Client: The target is the Helix-turn-helix type 11 domain-containing protein from Cyclobacteriaceae.

Target sequence: MAGLKYYERTKLLIELIEKKKTGSPSKLAKRLQVNKRTVYRILDDLRLSSSVEIVYCKDSESYIFSKNN

Starting antibody Fv: VH: EVQLVESGGGLVQPGGSLRLSCEASEITISDSIMNWVRQAPGKGLEWVSIIARDGDTNYADSVKGRFTISRDNSKNTMYLQMNSLRAEDTAVYYCARIEAGTRDYFWGQGTLVTVSS VL: QSVLTQPPSVSAAPGQKVTISCSGSSSNIGIPSVSWYQQLPGTAPKLLIYDNNKRASGIPDRFSGSKSGTSATLGITGLQTGDEADYYCGTFDLSLIGWVFGGGTKLTVL

Here is the predicted structure of the unmutated complex.
């Protein structure tokens, strides 16, 4: 079983964030077929590219796009 | 002062290949999100390709399968390998570091690629 | 057709104000931040505005940016002949996972 390529991995991440369905960092790592360090790196690259804050919401157990302010 | 210097442009026939280079100073390419953006004569800006800090890449549909972005970290240089060139690839090619989250928007001065018989 | 829609041209007299619109979608202007670029004839693009409304270093406060919903606006007051240029909006696009730009707007100062 090959891991997802960059485009597919990033597309899936964005969809899960928008739906508030990423799960914990460990669950997200399994979903994306990467280790947890790579999950944090991919999230950081999105923050750098989009300038939209991505935060972990404990109540929903998901990363979410945060509003400016 | 951050500088991005493109080179490798020139005249090439349709179906030919070129490799563009972008040498960086004052920034480290392996720690940067880098892009190629092109501009056909008299036209607007068109995004071509991105290389993320972990080395993962993506491409505009118009160049997928023909262009490859890469880097050589030891030379602090990014490349664009362009194969199967077409007339519509004629443009000035800019390398750019565009990192909205760090407010770093650096563009080179561009290198001209002309694809013509 | 460019992904982001800008008017092809705008014009105004010296000293006046002009706005340039940029229309997109939720995957670009709606969620990611908007940047604006000035391109003087024969030169590379120069950043004017980043993060929707913040001026780049050295850009005078007569340049301003804003966005609402999936539309963004560049404002230029106190027009000078040196402002004649092409202006582009750009964003990261969350669907394409790459950058998108408007088609550009030519500003003429008459």
């Amino acid at each position: 079983m090959a891991g997802l390529k960059y485009y597919e991995r990033t597309k899936l991440l964005i969809e899960l964030i928008e739906k508030k369905k990423t799960g914990s960092p460990s669950k997200l790592a399994k979903r994306l077929q990467v280790n947890k360090r790579t999950v944090y790196r991919i999230l950081d690259d999105l923050r750098l590219s989009s300038s939209v804050e991505i935060v972990y919401c404990k109540d929903s157990e998901s990363y979410i796009f945060s509003k400016n302010n | 002062e951050v500088q991005l210097v493109e080179s490798g442009g020139g005249l090439v026939q349709p179906g030919g290949s070129l490799r563009l280079s972008c040498e960086a100073s004052e920034i480290t390419i392996s720690d940067s999100i880098m892009n190629w953006v092109r501009q056909a004569p008299g036209k607007g800006l068109e995004w071509v390709s991105i290389i993320a800090r972990d080395g993962d890449t993506n491409y505009a549909d118009s160049v997928k399968g023909r262009f490859t972005i890469s880097r050589d970290n030891s030379k602090n240089t990014m490349y664009l390998q362009m194969n199967s060139l077409r007339a519509e690839d004629t443009a000035v090619y800019y390398c750019a570091r565009i990192e909205a989250g760090t407010r770093d928007y650096f563009w080179g001065q561009g290198t001209l690629v002309t694809v013509s018989s | 057709q460019s992904v982001l829609t800008q008017p092809p041209s705008v014009s105004a007299a010296p000293g006046q104000k002009v706005t340039i619109s940029c229309s997109g979608s939720s995957s670009n202007i709606g969620i990611p931040s908007v940047s604006w670029y000035q391109q003087l004839p024969g030169t590379a693009p120069k950043l004017l505005i980043y993060d929707n409304n913040k001026r780049a270093s050295g850009i005078p406060d007569r340049f301003s940016g804003s966005k609402s919903g999936t539309s963004a606006t560049l404002g230029i007051t106190g027009l000078q002949t040196g402002d004649e240029a092409d202006y582009y909006c750009g964003t990261f696009d969350l669907s394409l996972i790459g950058w998108v730009f408007g088609g550009g707007t030519k500003l003429t100062v008459l």

Consultant: All structures and outcomes here are computed predictions, untested by experiment.

Client: Numbering each chain sequentially, the first round makes heavy-chain I33→H in CDR-H1 and light-chain I31→Y in CDR-L1. The isoleucines rest on target L48 and V52, respectively. What happens?

Consultant: The modelled interface deteriorates. The antibody sits differently, with the histidine against target G3 and the tyrosine against I14, L46 and F65, hydrogen-bonding to the backbone at S49. Either ring may be awkward in the original arrangement.

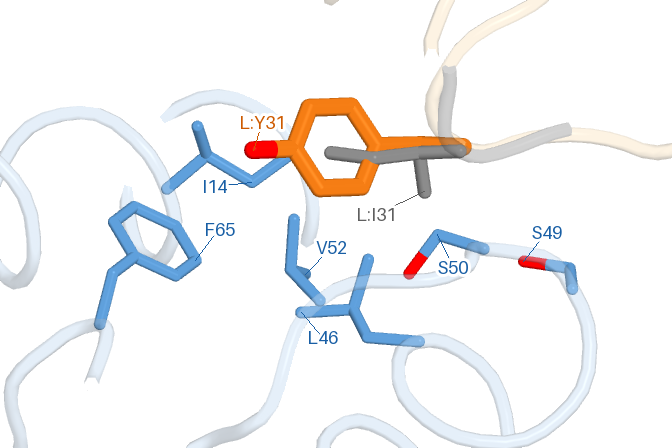
Light-chain I31→Y near target I14, L46 and F65, with the old binder overlaid on the new pose (old side chain gray, new orange, target blue). Throughout, dashed lines are the polar contacts of just the one model drawn; only those that persist from model to model count as bonds in the text.

Client: Back on the starting design, what about heavy-chain R53→D with light-chain S33→G? The CDR-H2 arginine forms salt bridges with target D44 and D45 and touches L48; the serine bonds to target S50, backbone to backbone.

Consultant: The modelled interface deteriorates sharply, and no reliable placement emerges. Putting a negative charge beside two aspartates is the likelier cause, though the replacements aren't separated.

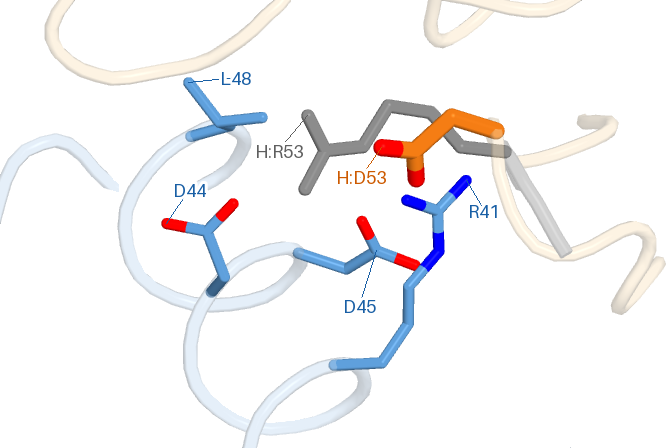
Heavy-chain R53→D overlaid on the earlier pose, near target D44, D45 and L48.

Client: Next come heavy-chain I33→A and light-chain L94→P. The isoleucine covers target L48, and the CDR-L3 leucine meets target I14 and F65.

Consultant: There is a large deterioration, leaving the model unsure where the antibody sits. Both replacements remove hydrophobic bulk, and proline may also distort the loop.

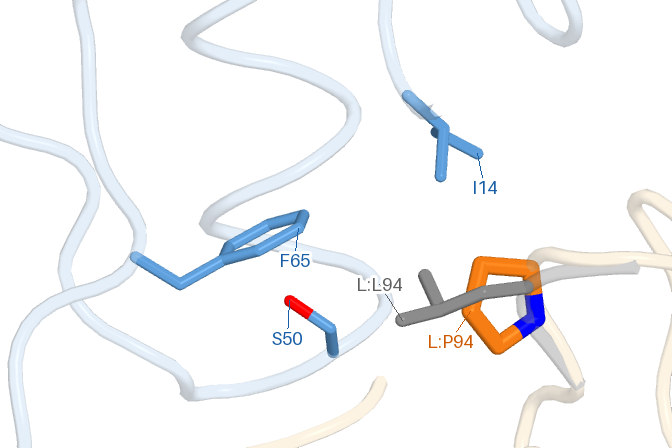
Light-chain L94→P overlaid on the earlier pose, near target I14 and F65.

Client: And heavy-chain S30→A with light-chain F92→V? The serine has no lasting contact, while the CDR-L3 phenylalanine lies against target S49 and S50.

Consultant: Again the modelled interface deteriorates badly, with no trustworthy pose. I suspect valine cannot fill the ring's space.

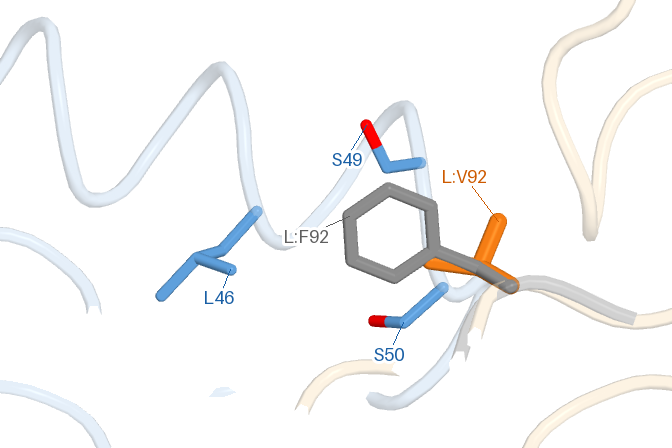
Light-chain F92→V overlaid on the earlier pose, near target L46, S49 and S50.

Client: Heavy-chain G101, in CDR-H3, has a backbone hydrogen bond to target L48. What does G101→V do?

Consultant: The modelled interface holds about level, so the starting design stays. Valine trades that bond for packing on target S51. Heavy-chain R53 loses target L48, but heavy-chain D54 escapes the like charge of target D45, so gains and losses may cancel.

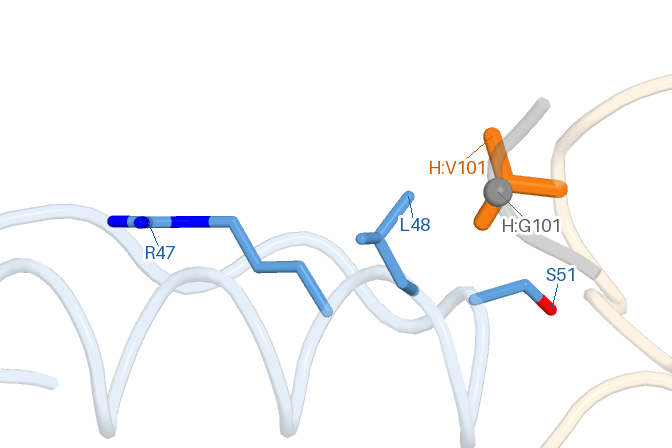
Heavy-chain G101→V near target R47, L48 and S51.

Client: How about light-chain L96→I and W99→S, both in CDR-L3? The leucine makes no consistent contact, and the tryptophan grazes target S49.

Consultant: The modelled interface improves, making this the running best. The isoleucine only brushes target Y7, and the serine has no steady partner. However, heavy-chain I98 and R103 now pack on target L48, with R103 also reaching S51, while heavy-chain R53 and A100 give up contacts there. Removing the bulky tryptophan may let CDR-H3 resettle, though neither replacement is tested alone.

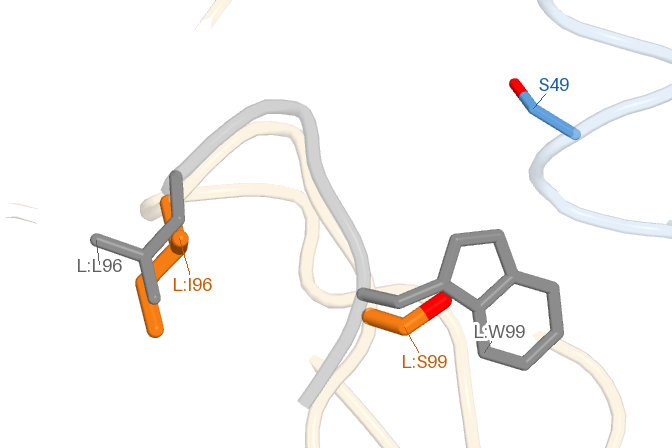
Light-chain L96→I and W99→S, with target S49.

Client: Then heavy-chain D56→G, in CDR-H2. The aspartate packs against target Y6 and hydrogen-bonds to its backbone.

Consultant: This improves the modelled interface and is carried forward. Glycine hardly touches target Y6, but light-chain I97 gains packing on target I14. Perhaps dropping the side chain lets the antibody settle better against that helix.

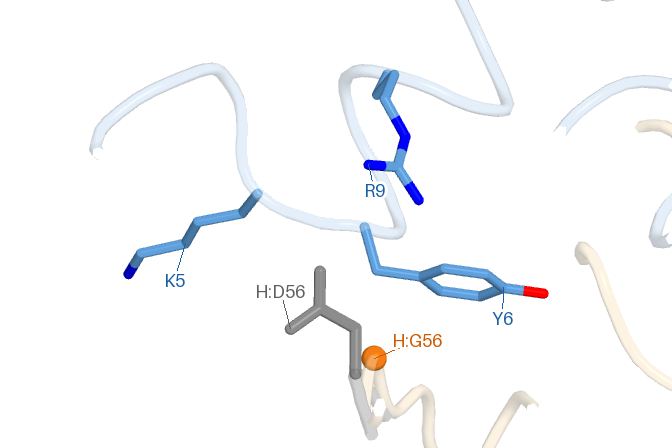
Heavy-chain D56→G near target K5, Y6 and R9.

Client: Light-chain I97, in CDR-L3, nestles among target Y7, T10, K11 and I14. What about I97→D?

Consultant: A severe deterioration follows, and the placement becomes uncertain. Despite the nearby lysine, this patch apparently needs hydrophobic packing, and burying a carboxylate is costly.

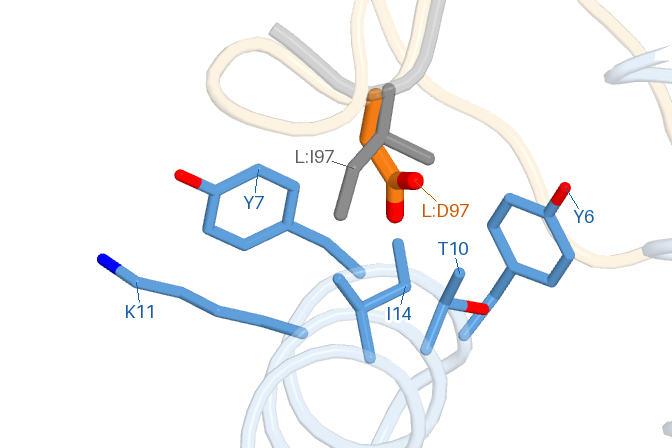
Light-chain I97→D overlaid on the earlier pose, near target Y7, T10, K11 and I14.

Client: Now heavy-chain I33→H with T57→V. The isoleucine contacts target D45 and L48; the threonine skims target Y6.

Consultant: The modelled interface deteriorates. Histidine hydrogen-bonds to target S49 and the D45 backbone but leaves L48, while valine still skims Y6. Heavy-chain R103 loses target L48 and S51, and light-chain S33 loses its packing on S51. The polar bonds may not repay the lost packing.

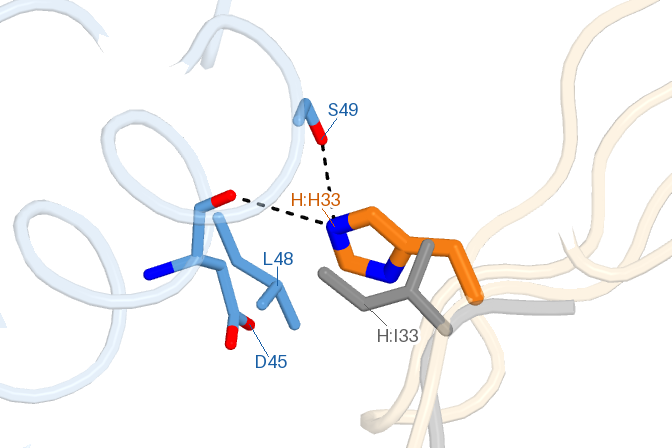
Heavy-chain I33→H near target D45, L48 and S49.

Client: Suppose heavy-chain I33→H, at that same spot, is paired instead with light-chain I96→L, where the isoleucine brushes target Y7?

Consultant: The modelled interface also deteriorates here. Histidine makes the same bonds and keeps target L48, while leucine still brushes Y7. Heavy-chain G101 gains a bond to target S51, but heavy-chain R103 loses that residue. Histidine is common to three setbacks, which suggests isoleucine fits better, although it is never replaced alone.

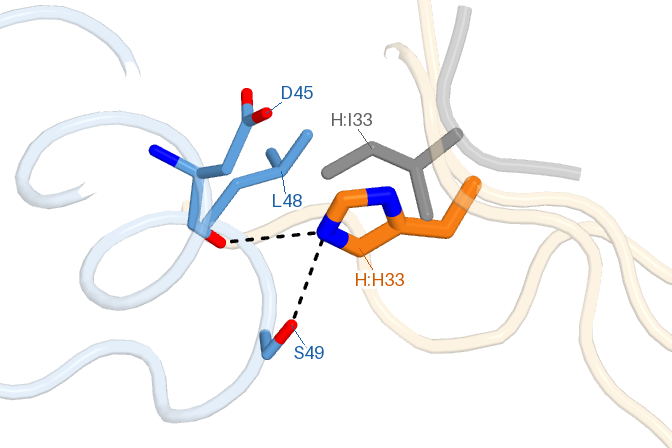
Heavy-chain I33→H, from the pairing with light-chain I96→L, near target D45, L48 and S49.

Client: What of heavy-chain I50→Y and R53→K with light-chain I96→V? The isoleucines lightly touch target Y6 and Y7, respectively, and the arginine pairs with target D45.

Consultant: The modelled interface deteriorates greatly. Tyrosine packs and hydrogen-bonds with target Y6, and valine remains marginal, but lysine rests on L48 without the salt bridge. Heavy-chain R103 loses target L48 and S51, and light-chain S33 loses its bond to target S50. Charge alone may not substitute for arginine's reach, or the tyrosine may displace the antibody.

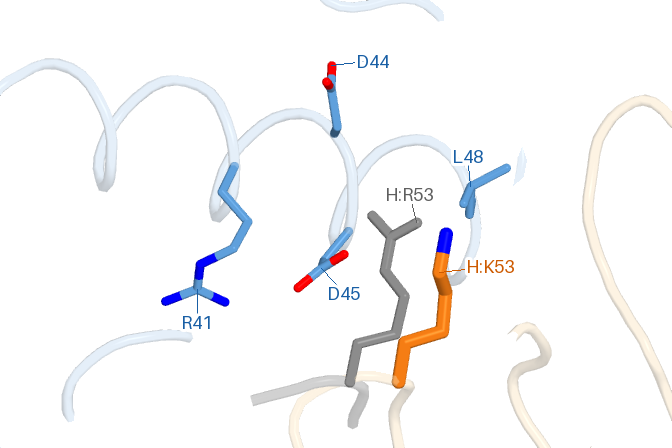
Heavy-chain R53→K near target D44, D45 and L48.

Client: Take light-chain S33→G, D51→K and F92→Y. The CDR-L1 serine bonds to target S50 and S51, the CDR-L2 aspartate grazes target S51, N68 and N69, and the phenylalanine covers target S49 and S50.

Consultant: Together they improve the modelled interface and become the running best. Glycine bonds backbone to backbone with both target S50 and S51, tyrosine adds L46, and lysine only grazes S51. Heavy-chain R103 also reaches target R47. Glycine may allow a closer backbone fit while tyrosine extends the packing, but the credit can't be divided.

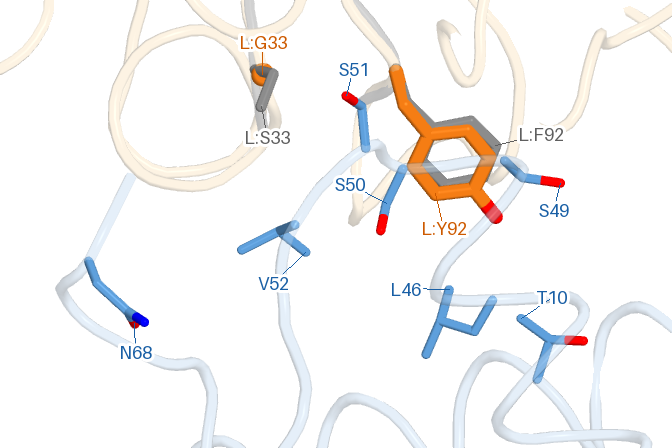
Light-chain S33→G and F92→Y near target L46, S49, S50 and S51.

Client: And heavy-chain I50→L and A52→S with light-chain Y92→L? The isoleucine skims target Y6 and S49, the alanine packs on Y6, and the tyrosine spans target L46, S49 and S50.

Consultant: The deterioration is large. Both new heavy-chain residues pack on target Y6, but light-chain L92 keeps only target S49. Heavy-chain I98 and R103 lose target L48, and R103 loses R47 too. As with valine earlier, the missing ring is a plausible cause.

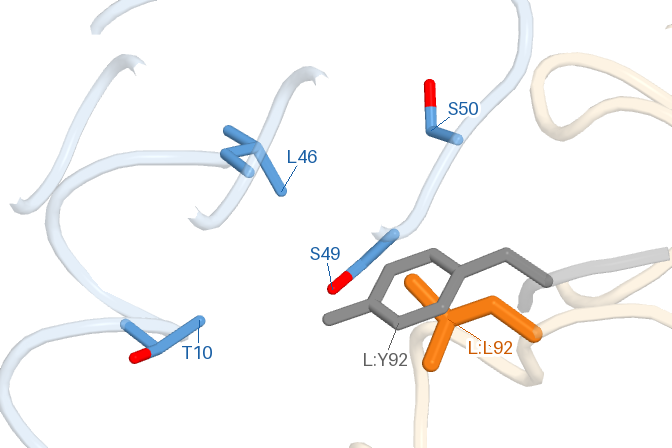
Light-chain Y92→L near target L46, S49 and S50.

Client: Next are heavy-chain N58→G and light-chain K51→D. The CDR-H2 asparagine leans on target Y6, and the lysine is just touching target S51.

Consultant: The modelled interface deteriorates. Aspartate hydrogen-bonds to target S51 and N68, but glycine lets go of Y6, and heavy-chain R103 loses target R47. Lost packing may again outweigh added bonds.

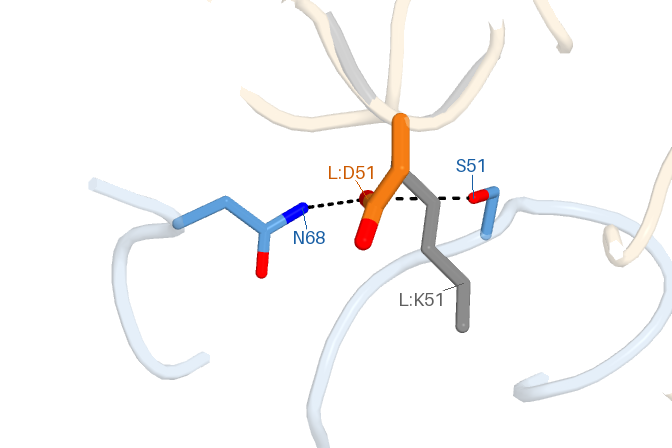
Light-chain K51→D near target S51 and N68.

Client: What if those two replacements come with light-chain I31→T? That isoleucine packs against target V52 and F65.

Consultant: Compared with the running best, the modelled interface deteriorates. Aspartate bonds to target S51, glycine scarcely reaches Y6, and threonine only grazes V52. Threonine seems too small and polar for this patch, but the other two replacements already fare worse without it.

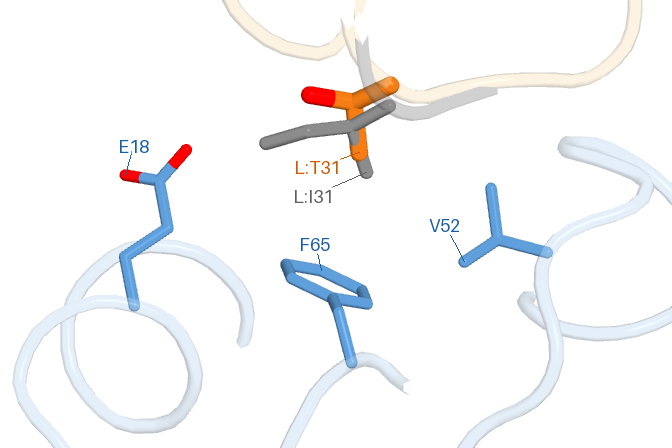
Light-chain I31→T near target V52 and F65.

Client: How do light-chain Y92→H and I97→F fare? The tyrosine covers target L46, S49 and S50; the isoleucine meets target Y7, T10, K11 and I14.

Consultant: They make the modelled interface deteriorate steeply. Histidine retains only target S49, and phenylalanine swaps I14 for Y6. Also gone are heavy-chain N58's contact with target Y6, light-chain G33's bond to target S50 and light-chain L94's packing on target F65. Phenylalanine may be too bulky, histidine too small and polar, or both.

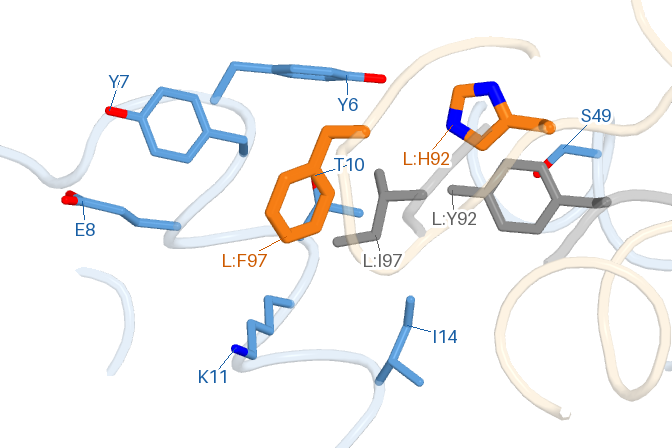
Light-chain I97→F and Y92→H near target Y6, Y7, I14 and S49.

Client: And light-chain S99→K, where the serine has no steady contact?

Consultant: The modelled interface is essentially unchanged, so serine stays. Lysine finds no partner either, which probably explains it.

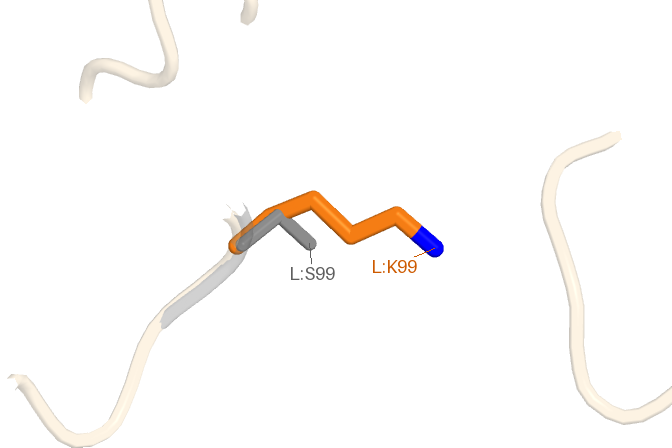
Light-chain S99→K, with no target residue close enough to draw.

Client: Which design comes out best overall?

Consultant: The one carrying heavy-chain D56→G and light-chain S33→G, D51→K, F92→Y, L96→I and W99→S. Its modelled interface is confidently predicted and greatly improved over the start.

Final sequence: VH: EVQLVESGGGLVQPGGSLRLSCEASEITISDSIMNWVRQAPGKGLEWVSIIARDGGTNYADSVKGRFTISRDNSKNTMYLQMNSLRAEDTAVYYCARIEAGTRDYFWGQGTLVTVSS VL: QSVLTQPPSVSAAPGQKVTISCSGSSSNIGIPGVSWYQQLPGTAPKLLIYKNNKRASGIPDRFSGSKSGTSATLGITGLQTGDEADYYCGTYDLSIIGSVFGGGTKLTVL

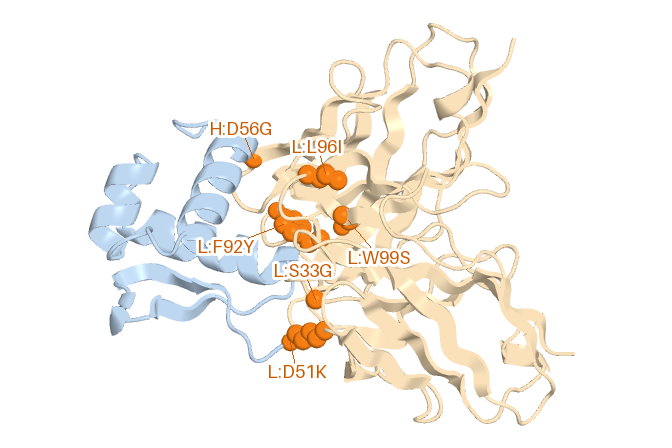
The final complex, with the target pale blue, the binder pale orange and changed side chains as orange spheres.

Client: So what does this target want from a binder?

Consultant: The predictions favor aliphatic side chains on its hydrophobic patches: light-chain I97 and L94 around target I14, light-chain I31 on target V52 and F65, and heavy-chain I33 and I98 on target L48. They favor a large aromatic at light-chain 92, over target L46, S49 and S50, beside light-chain G33 pairing with the target's S50 and S51 backbone.

Heavy-chain A52 and N58 support target Y6, with glycine preferred to aspartate at heavy-chain 56. Charges are complementary: heavy-chain R53, D54 and R103 pair with target D45, R9 and E53, respectively.

The predictions argue most clearly against aspartate at light-chain 97. Combined replacements also caution against losing heavy-chain R53, shrinking the ring at light-chain 92, and trading snug packing for extra hydrogen bonds.